# Supplementary Note: Substitutions in a Nanobody Directed at a Nucleotidyltransferase Domain Protein

The target is a nucleotidyltransferase domain protein from unclassified Veillonella; the sequence shown may be one domain of it. The binder is a nanobody of 119 residues.

Target sequence: MKTLDEIRNLIAPVLELYHVKSAYLFGSYARGEATETSDVDLFVVFDNDSISLFEVGGLLETLKEVLQMDVDLLTDGNKLTKRFQENLYRDMIHIYGDIYGEQRYIS

Starting binder sequence: QVQLQESGGGLVQSGGSLRLSCAASRNISSFGYLGWYRQAPGNQRELVASIFSGGTIIYVDSVKGRFTISRDIAENTVYLQMNSLNPEDTAVYYCKGIIRGSSGPTHYWGKGTQVTVSS

Backbone model:
């Protein structure tokens, strides 16, 4: 099990390599309920809408490798149930990049 | 065309050392990421060590304190110094690089070099 600071430090160079604009933890790590078997749940925002599934797959693979943990990667909140979206936006913790860009996608 | 070529593998006794080299066909400073991976028979390929262009270095827990990744820009080469080798380190070792181009990151793999550690 890793601390929030350990997660931030490990993922930052990966997020920079993939030009992630901002990233947020959600799920058990964001709620302070994580255990040694918990996934790291990440919501990431890119600068533009043309990010390919190939790029997302490469990002996910590299994150799993550097964290040595399971990672759930969320890139599109619009396909989630309304209840999940409400919980996500209420509980998520900013961990990387530009907060201003996050508000544009939420509102 | 981008090519990565590993060398320095071989047979070594437990407790011994090897240094692997990965020569790049492009200026090594153009890689945002360079890493060493390994794959033992019957296993998935796994990260061993990586270095990002900004200088950040990451090691997996099983090799911390024993392995050192480094790069030499003048020789256009990334290295993996492996000390205190044990039979569980036996694998094909691969070099990986990532170059971010105009259409996003592109991943490049070497052919691999065999490392065999005898007991």
């Amino acid at each position: 099990m890793k601390t929030l600071d350990e997660i931030r430090n490990l993922i930052a160079p990966v997020l920079e390599l993939y030009h992630v604009k901002s990233a947020y933890l959600f799920g058990s790590y964001a709620r302070g309920e994580a255990t040694e078997t918990s996934d790291v749940d990440l919501f990431v925002v890119f600068d533009n809408d043309s990010i390919s599934l190939f790029e997302v797959g490469g990002l996910l693979e590299t994150l799993k490798e550097v964290l040595q943990m399971d990672v759930d990667l969320l890139t599109d909140g619009n396909k989630l149930t309304k209840r999940f979206q409400e919980n996500l936006y209420r509980d998520m913790i900013h961990i990387y990049g530009d907060i201003y860009g996050e508000q544009r996608y939420i509102s | 065309q981008v090519q990565l070529q590993e060398s320095g593998g071989g047979l070594v006794q437990s407790g011994g050392s090897l240094r692997l080299s990965c020569a790049a066909s492009r200026n090594i400073s153009s890689f945002g990421y360079l890493g060493w991976y390994r794959q033992a028979p019957g296993n998935q390929r796994e990260l061993v060590a990586s270095i990002f262009s900004g200088g950040t270095i990451i090691y997996v827990d099983s090799v911390k304190g024993r392995f050192t990744i480094s790069r030499d820009i003048a020789e256009n080469t990334v290295y993996l110094q492996m000390n205190s080798l044990n039979p569980e380190d036996t694998a094909v070792y691969y070099c990986k690089g990532i170059i971010r181009g105009s259409s996003g990151p592109t991943h490049y793999w070497g052919k691999g070099t065999q490392v065999t550690v005898s007991s």

Residues are numbered sequentially along each chain, not by an antibody scheme. Structures and binding effects alike are calculated here; nothing has been measured.

The modelled site on the target is largely helical. Leu10, Pro13, Val14, Leu17 and Tyr18 supply much of its hydrophobic surface, joined by Phe54, Thr62 and Val66. Glu55 and Glu65 add negative charge, and His19 and Gln68 lie in loops. In the starting binder, Phe52 (CDR2) rests on target Pro13 and Val14, while framework Tyr37 hydrogen-bonds to target Glu65. Framework Leu47 and Val60 contact Glu65, Val66 and Gln68, and Arg100 (CDR3) hydrogen-bonds to His19.

Each candidate is compared with the parent, meaning the best design so far.

## Candidate 1: p.Thr56Lys, p.Ile58Val and p.Pro105Phe

In the starting binder, Thr56 and Ile58 sit in CDR2, against target Pro13 and against Leu10 and Val66, respectively. Pro105, in CDR3, touches Tyr18 and Glu55.

As a variant of the parent, the triple substitution is predicted to be a stronger binder of the target, and it becomes the new parent. Lys56 stays on Pro13, Val58 keeps only Val66, and Phe105 adds Leu17 to its predecessor's contacts. Binder Tyr33 and Phe52 also reach Leu17, whereas Ile98 leaves it and His107 loses its hydrogen bond to Tyr18. The larger, aromatic Phe105 may help by covering more hydrophobic surface, but the three effects cannot be separated.

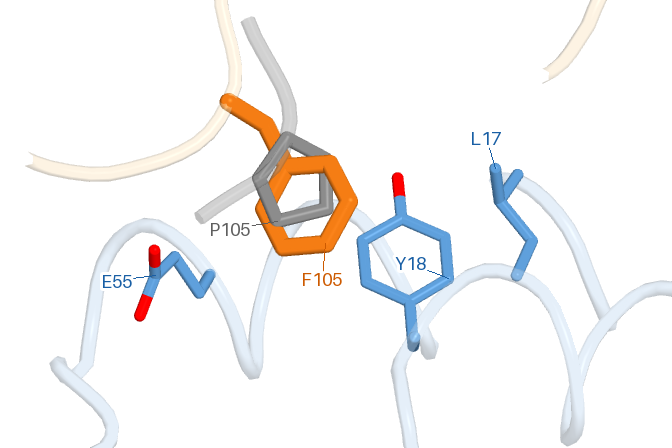
Close-up of p.Pro105Phe near target Leu17, Tyr18 and Glu55, with the old side chain gray, the new one orange and the target residues blue. Each close-up shows one of several predicted models, with close polar atoms joined by dashes; the discussion ignores those that don't recur across predictions.

## Candidate 2: p.Gly104Asn

Gly104 is next to Phe105 in CDR3 and only grazes target Glu55.

With p.Gly104Asn, binding to the target holds steady, per the model, and the parent is retained. Asn104 makes the same marginal contact with Glu55. A polar side chain that gains no substantial contact would plausibly change little.

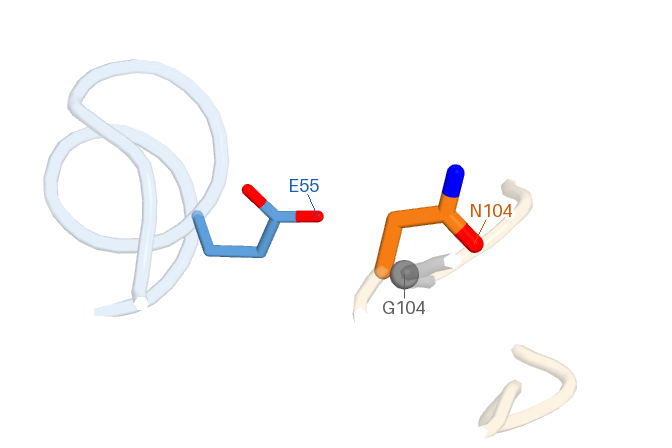
Close-up of p.Gly104Asn near target Glu55.

## Candidate 3: p.Phe105Ser

Phe105 of the parent lies against target Leu17, Tyr18 and Glu55.

The predicted outcome of p.Phe105Ser is a complex of unchanged stability, and the parent stays in place. Ser105 gives up the hydrophobic contacts but hydrogen-bonds to Glu55 through both its backbone and its side chain. Binder Arg100 now contacts Tyr18 and forms a salt bridge with Glu55. These polar interactions may offset the lost aromatic surface.

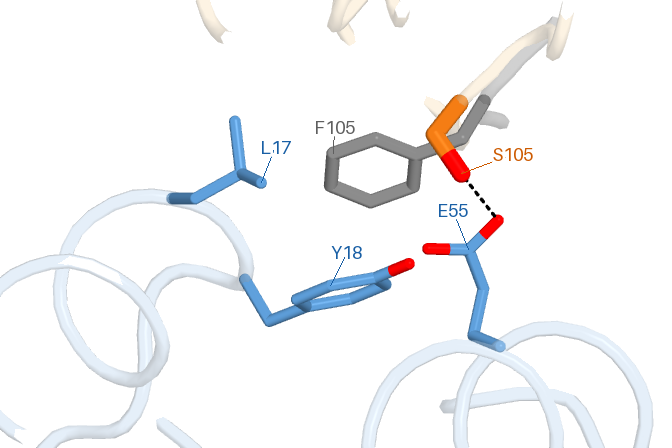
Close-up of p.Phe105Ser near target Leu17, Tyr18 and Glu55.

## Candidate 4: p.Phe52Leu and p.Phe105Arg

Phe52, in CDR2, covers target Pro13, Val14 and Leu17. Phe105 occupies the neighboring surface of Leu17, Tyr18 and Glu55.

Introduced into the parent, the pair is predicted to be a severe setback for binding, and it is not carried forward. The model offers no dependable placement for Leu52 or Arg105, so there are no new contacts to interpret. Losing two aromatic rings and bringing a charge to a largely hydrophobic surface is a plausible cause, though the pair cannot be divided.

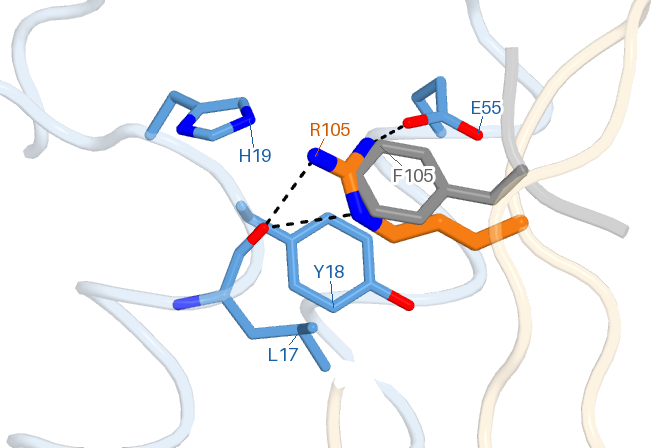
Close-up of p.Phe105Arg near target Leu17, Tyr18, His19 and Glu55.

## Candidate 5: p.Phe52Asn

Here Phe52 changes alone, from the same parent contacts with target Pro13, Val14 and Leu17.

Predicted affinity after p.Phe52Asn stands far below that of the parent, which remains in use. No trustworthy pose places Asn52. The likely reason is that a small, polar amide is a poor substitute for an aromatic ring against three hydrophobic residues.

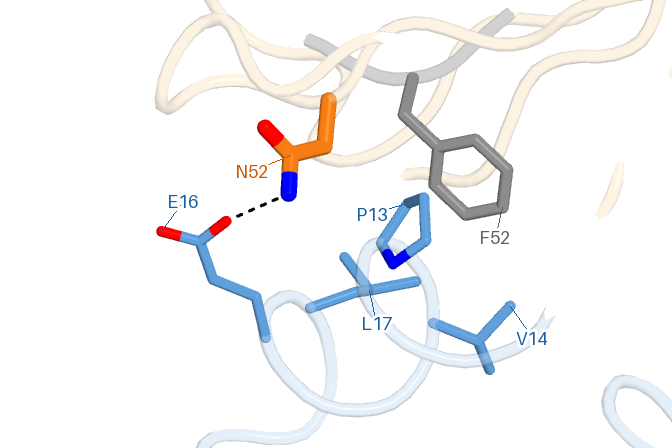
Close-up of p.Phe52Asn near target Pro13, Val14, Glu16 and Leu17.

## Candidate 6: p.Lys56Gln and p.Arg100Asp

Lys56 rests on target Pro13. Arg100, in CDR3, contacts His19 and hydrogen-bonds to it.

Status of the pair: predicted affinity is retained from the parent, which is kept. Gln56 still touches Pro13 and adds a hydrogen bond to target Glu16, while Asp100 preserves a hydrogen bond to His19. The persistence of these contacts may explain the small net effect, although opposing contributions could also cancel.

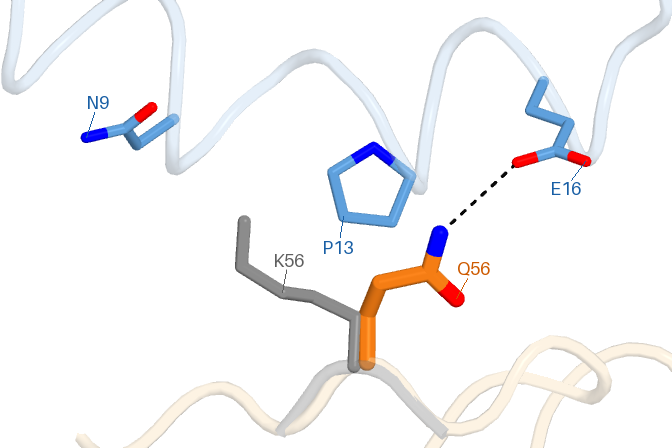
Close-up of p.Lys56Gln near target Asn9, Pro13 and Glu16.

## Candidate 7: p.Tyr33Arg and p.Phe52Trp

Tyr33, in CDR1, lies against target Leu17. Phe52 shares Leu17 and also covers Pro13 and Val14.

As a variant of the parent, this pair is predicted to be a much weaker binder of the target, and the parent stands. Neither new side chain has a position the model can support. A charged Arg33 beside Leu17 and a bulkier Trp52 could each be responsible.

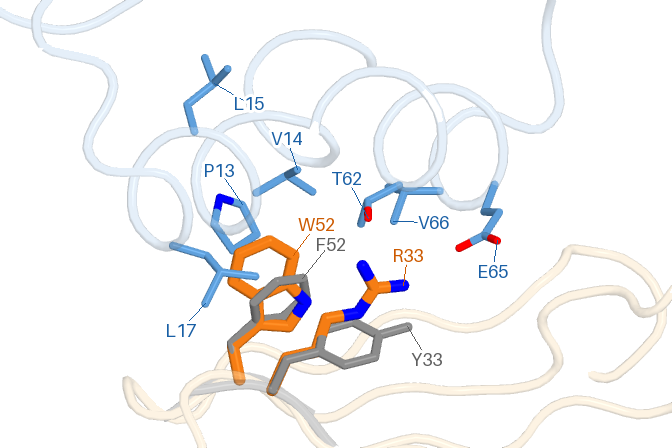
Close-up of p.Phe52Trp and p.Tyr33Arg, laid onto the parent's pose, near target residues including Pro13, Val14, Leu17 and Val66.

## Candidate 8: p.Ile98Met

Ile98, in CDR3, makes only slight contact with target Leu17 and Tyr18.

With p.Ile98Met, binding to the target rises, per the model, and this candidate becomes the parent. Met98 now rests against Tyr18. Elsewhere, binder Asp61 pairs with target Lys2, Arg100 forms a salt bridge with Glu55 in place of its hydrogen bond to His19, and the backbone of Phe105 hydrogen-bonds to Glu55 as its side chain leaves that residue. Met is long and unbranched, which may let it reach Tyr18 better than Ile.

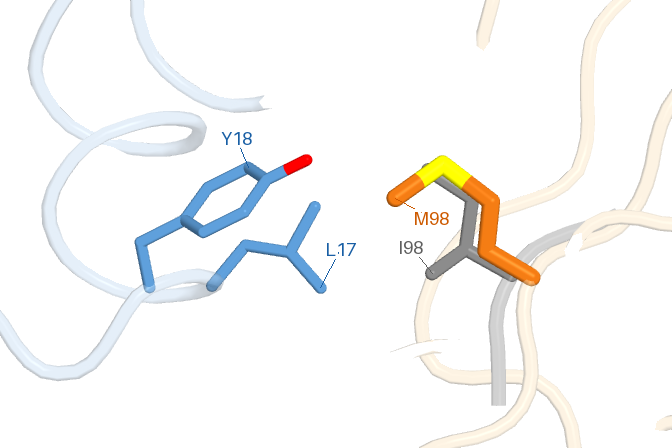
Close-up of p.Ile98Met near target Leu17 and Tyr18.

## Candidate 9: p.Phe52Met and p.Phe105Arg

Phe52 still covers target Pro13, Val14 and Leu17. Phe105 contacts Leu17 and Tyr18, with its backbone bonded to Glu55.

The predicted outcome of the pair is a strongly destabilized complex, so the parent does not change. The modelled interface is too uncertain to assign contacts to Met52 or Arg105. Met is hydrophobic but not aromatic, and Arg brings charge to Leu17 and Tyr18; either change, or both, may be at fault.

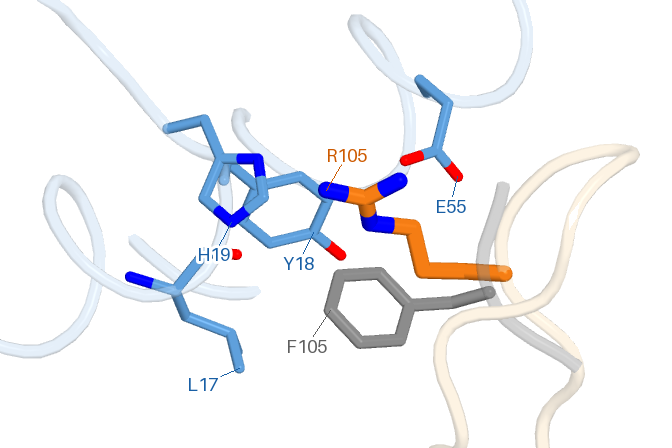
Close-up of p.Phe105Arg, laid onto the parent's pose, near target Leu17, Tyr18, His19 and Glu55.

## Candidate 10: p.Lys56Asp and p.Phe105Leu

Lys56 touches target Pro13. Phe105 has the contacts described for the previous candidate.

Introduced into the parent, the pair is predicted to be an improvement for binding and is carried forward. Asp56 remains on Pro13, and Leu105 keeps Leu17, Tyr18 and the backbone hydrogen bond to Glu55. Binder Val58 gains Leu10 and Arg100 regains its hydrogen bond to His19, while the Asp61 link to Lys2 and the Met98 contact with Tyr18 disappear. The regained contacts may outweigh the losses, but the contribution of each substitution is unresolved.

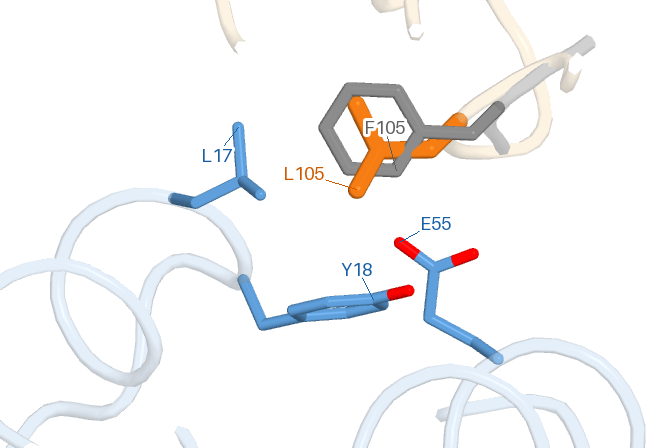
Close-up of p.Phe105Leu near target Leu17, Tyr18 and Glu55.

## Candidate 11: p.Phe52Val and p.Met98Asn

Phe52 lies on target Pro13, Val14 and Leu17. Met98 now makes only light contact with Leu17, Tyr18 and Thr62.

Predicted affinity after the double substitution stands far below that of the parent, which is retained. Neither Val52 nor Asn98 can be located reliably. Val is much smaller than Phe and may leave hydrophobic surface uncovered, but Asn98 could also contribute.

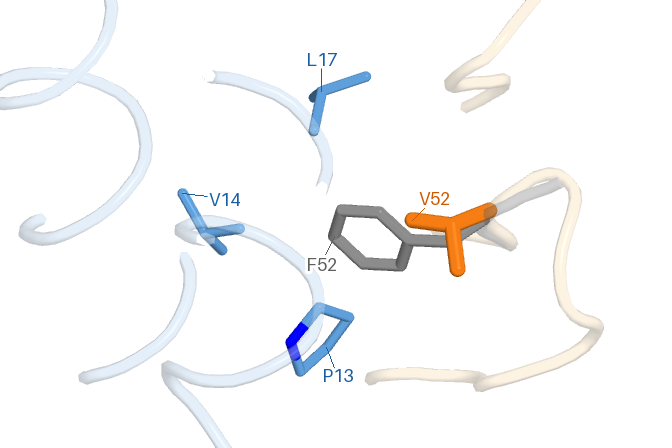
Close-up of p.Phe52Val, laid onto the parent's pose, near target Pro13, Val14 and Leu17.

## Candidate 12: p.Tyr33Phe and p.Leu105Asn

Tyr33 rests on target Leu17. Leu105 contacts Leu17 and Tyr18 and bonds to Glu55 through its backbone.

Status of the pair: predicted affinity is greatly diminished versus the parent, which stays. The binder shifts on the target. Asn105 hydrogen-bonds to Tyr18, Glu61, Thr62 and the backbone of Gly58, but Phe33 only brushes Val66. Framework Leu47 and Val60 lose Glu65 and Gln68, and Val58 loses Val66. The new polar contacts apparently do not repay the surface given up.

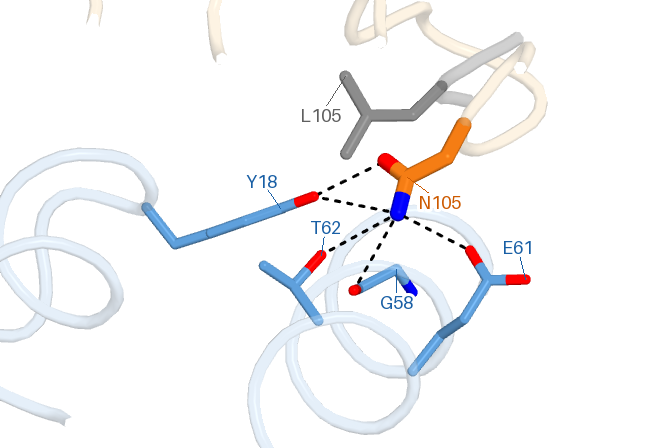
Close-up of p.Leu105Asn, with the parent laid onto the new pose, near target Tyr18, Gly58, Glu61 and Thr62.

## Candidate 13: p.Tyr33Phe

This candidate isolates the CDR1 change, again starting from Tyr33 against target Leu17.

As a variant of the parent, p.Tyr33Phe is predicted to be an equally effective binder of the target; the parent is kept. Phe33 maintains the Leu17 contact, so the Tyr hydroxyl seems dispensable. The preceding loss therefore points to Asn105, or to its combination with Phe33.

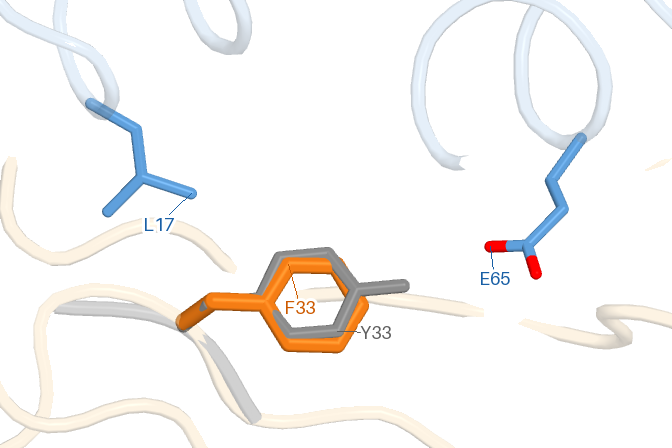
Close-up of p.Tyr33Phe near target Leu17 and Glu65.

## Candidate 14: p.Tyr33Met and p.Asp56Thr

Tyr33 contacts target Leu17, and Asp56 contacts Pro13.

With both substitutions, binding to the target drops, per the model, and the parent remains. Met33 scarcely meets Leu17, Thr56 stays on Pro13, and binder Val58 loses Leu10. The absence of an aromatic ring at position 33 may matter, but the change at position 56 prevents a firm assignment.

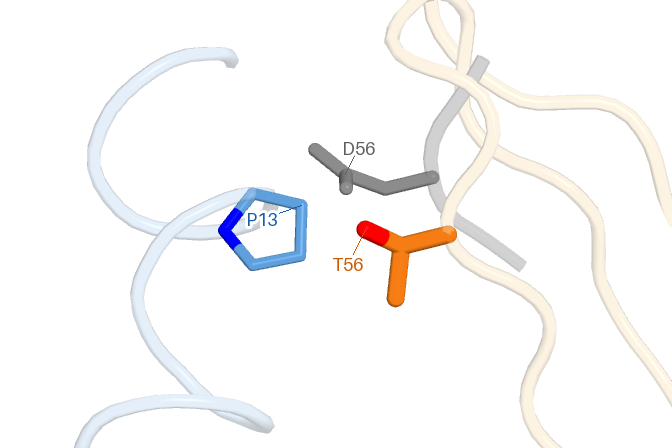
Close-up of p.Asp56Thr near target Pro13.

## Candidate 15: p.Gly32Pro, p.Gly104Asp and p.Leu105Gly

Gly32 (CDR1) and Gly104 (CDR3) make marginal contacts with target Leu17 and Glu55, respectively. Leu105 engages Leu17, Tyr18 and Glu55.

The predicted outcome of the triple substitution is a heavily destabilized complex, and the parent is unchanged. None of the three new residues has a credible modelled position. Gly105 has no side chain to cover Leu17 and Tyr18, and Asp104 brings negative charge near Glu55; the data do not apportion the loss.

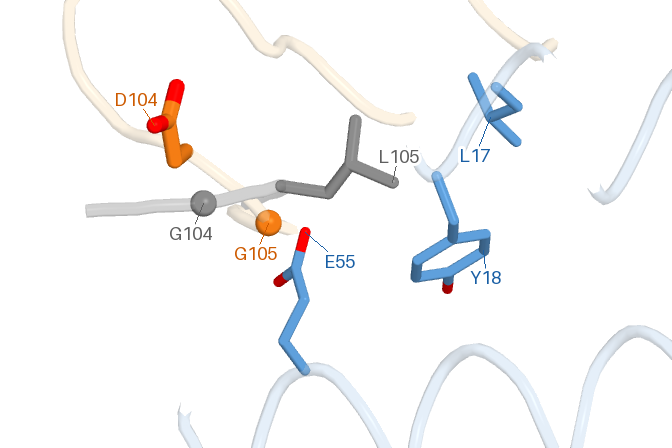
Close-up of p.Leu105Gly and p.Gly104Asp, laid onto the parent's pose, near target Leu17, Tyr18 and Glu55.

## Candidate 16: p.Leu105Arg

Leu105 is replaced alone, from its contacts with target Leu17 and Tyr18 and its backbone bond to Glu55.

Introduced into the parent, p.Leu105Arg is predicted to be a major setback for binding and is not adopted. Arg105 has no well-defined pose. Its charge and bulk probably suit Leu17 and Tyr18 poorly, even with Glu55 nearby.

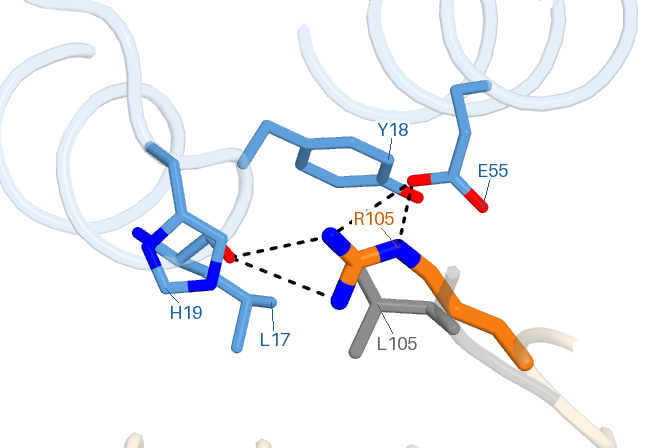
Close-up of p.Leu105Arg near target Leu17, Tyr18, His19 and Glu55.

## Candidate 17: p.Phe52Tyr and p.Gly104Ser

Phe52 covers target Pro13, Val14 and Leu17, and Gly104 skims Glu55.

Predicted affinity after the pair stands far below that of the parent, which is retained. Yet Tyr52 keeps all three contacts and Ser104 touches Glu55 more fully. The contacts do not explain the size of this loss.

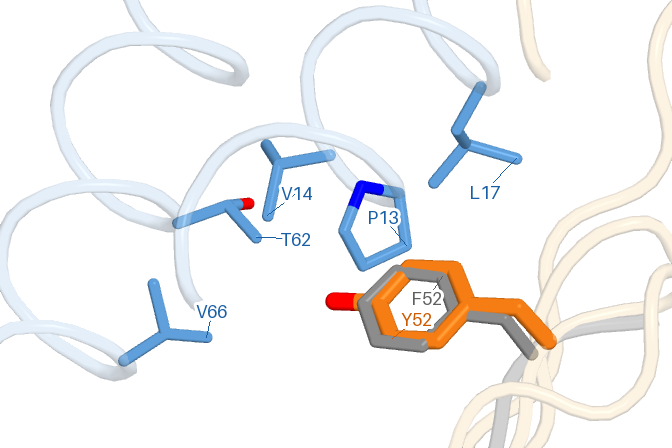
Close-up of p.Phe52Tyr near target residues including Pro13, Val14, Leu17 and Val66.

## Candidate 18: p.Asp56Arg, p.Gly104Gln and p.Leu105Ile

Asp56 contacts target Pro13, Gly104 barely meets Glu55, and Leu105 holds Leu17, Tyr18 and Glu55.

Status of the triple substitution: predicted affinity is diminished versus the parent, which stays. Arg56 keeps Pro13 and hydrogen-bonds to the backbone of Asn9, Gln104 rests on Glu55, and Ile105 retains Leu105's contacts. However, binder Tyr33, Phe52 and Arg100 all lose contacts with Leu17. That loss may outweigh the local gains, without identifying which substitution causes it.

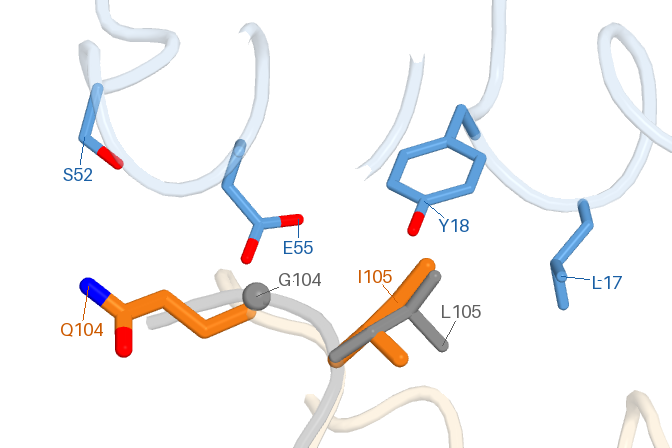
Close-up of p.Leu105Ile and p.Gly104Gln near target Leu17, Tyr18, Ser52 and Glu55.

## Final design and what the target favors

The overall best is candidate 10, which carries Asp56, Val58, Met98 and Leu105. It is predicted to bind far better than the starting design.

Final binder sequence: QVQLQESGGGLVQSGGSLRLSCAASRNISSFGYLGWYRQAPGNQRELVASIFSGGDIVYVDSVKGRFTISRDIAENTVYLQMNSLNPEDTAVYYCKGMIRGSSGLTHYWGKGTQVTVSS

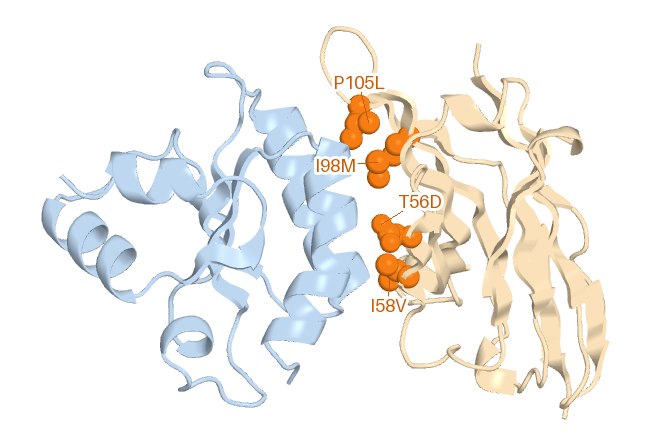
The whole final complex, with the target pale blue, the binder pale orange and the side chains that differ from the start as orange spheres.

The predictions favor keeping Phe52 against Pro13, Val14 and Leu17. Asn alone is heavily penalized there, and every other replacement also fares far worse, though always alongside a second substitution.

At position 105, Leu is the choice in the best design, covering Leu17 and Tyr18 while its backbone bonds to Glu55. Arg is strongly disfavored, even alone, and Asn probably is too. Polarity is not the whole story, since Ser matches Phe in an earlier parent.

An aromatic residue suits position 33, where Tyr and Phe are predicted to be equivalent against Leu17. Met98 is favored over Ile98. Position 56 tolerates varied side chains on Pro13, but its preference remains unresolved because it never changes alone. Position 104 accepts Asn, without a predicted gain.

Around this core, Tyr37, Leu47, Val58 and Val60 hold Glu65, Val66, Leu10 and Gln68, while Arg100 engages Leu17, His19 and Glu55. The predictions therefore favor a snug hydrophobic center with polar contacts around it, and advise against placing charge at position 105 or giving up Phe52.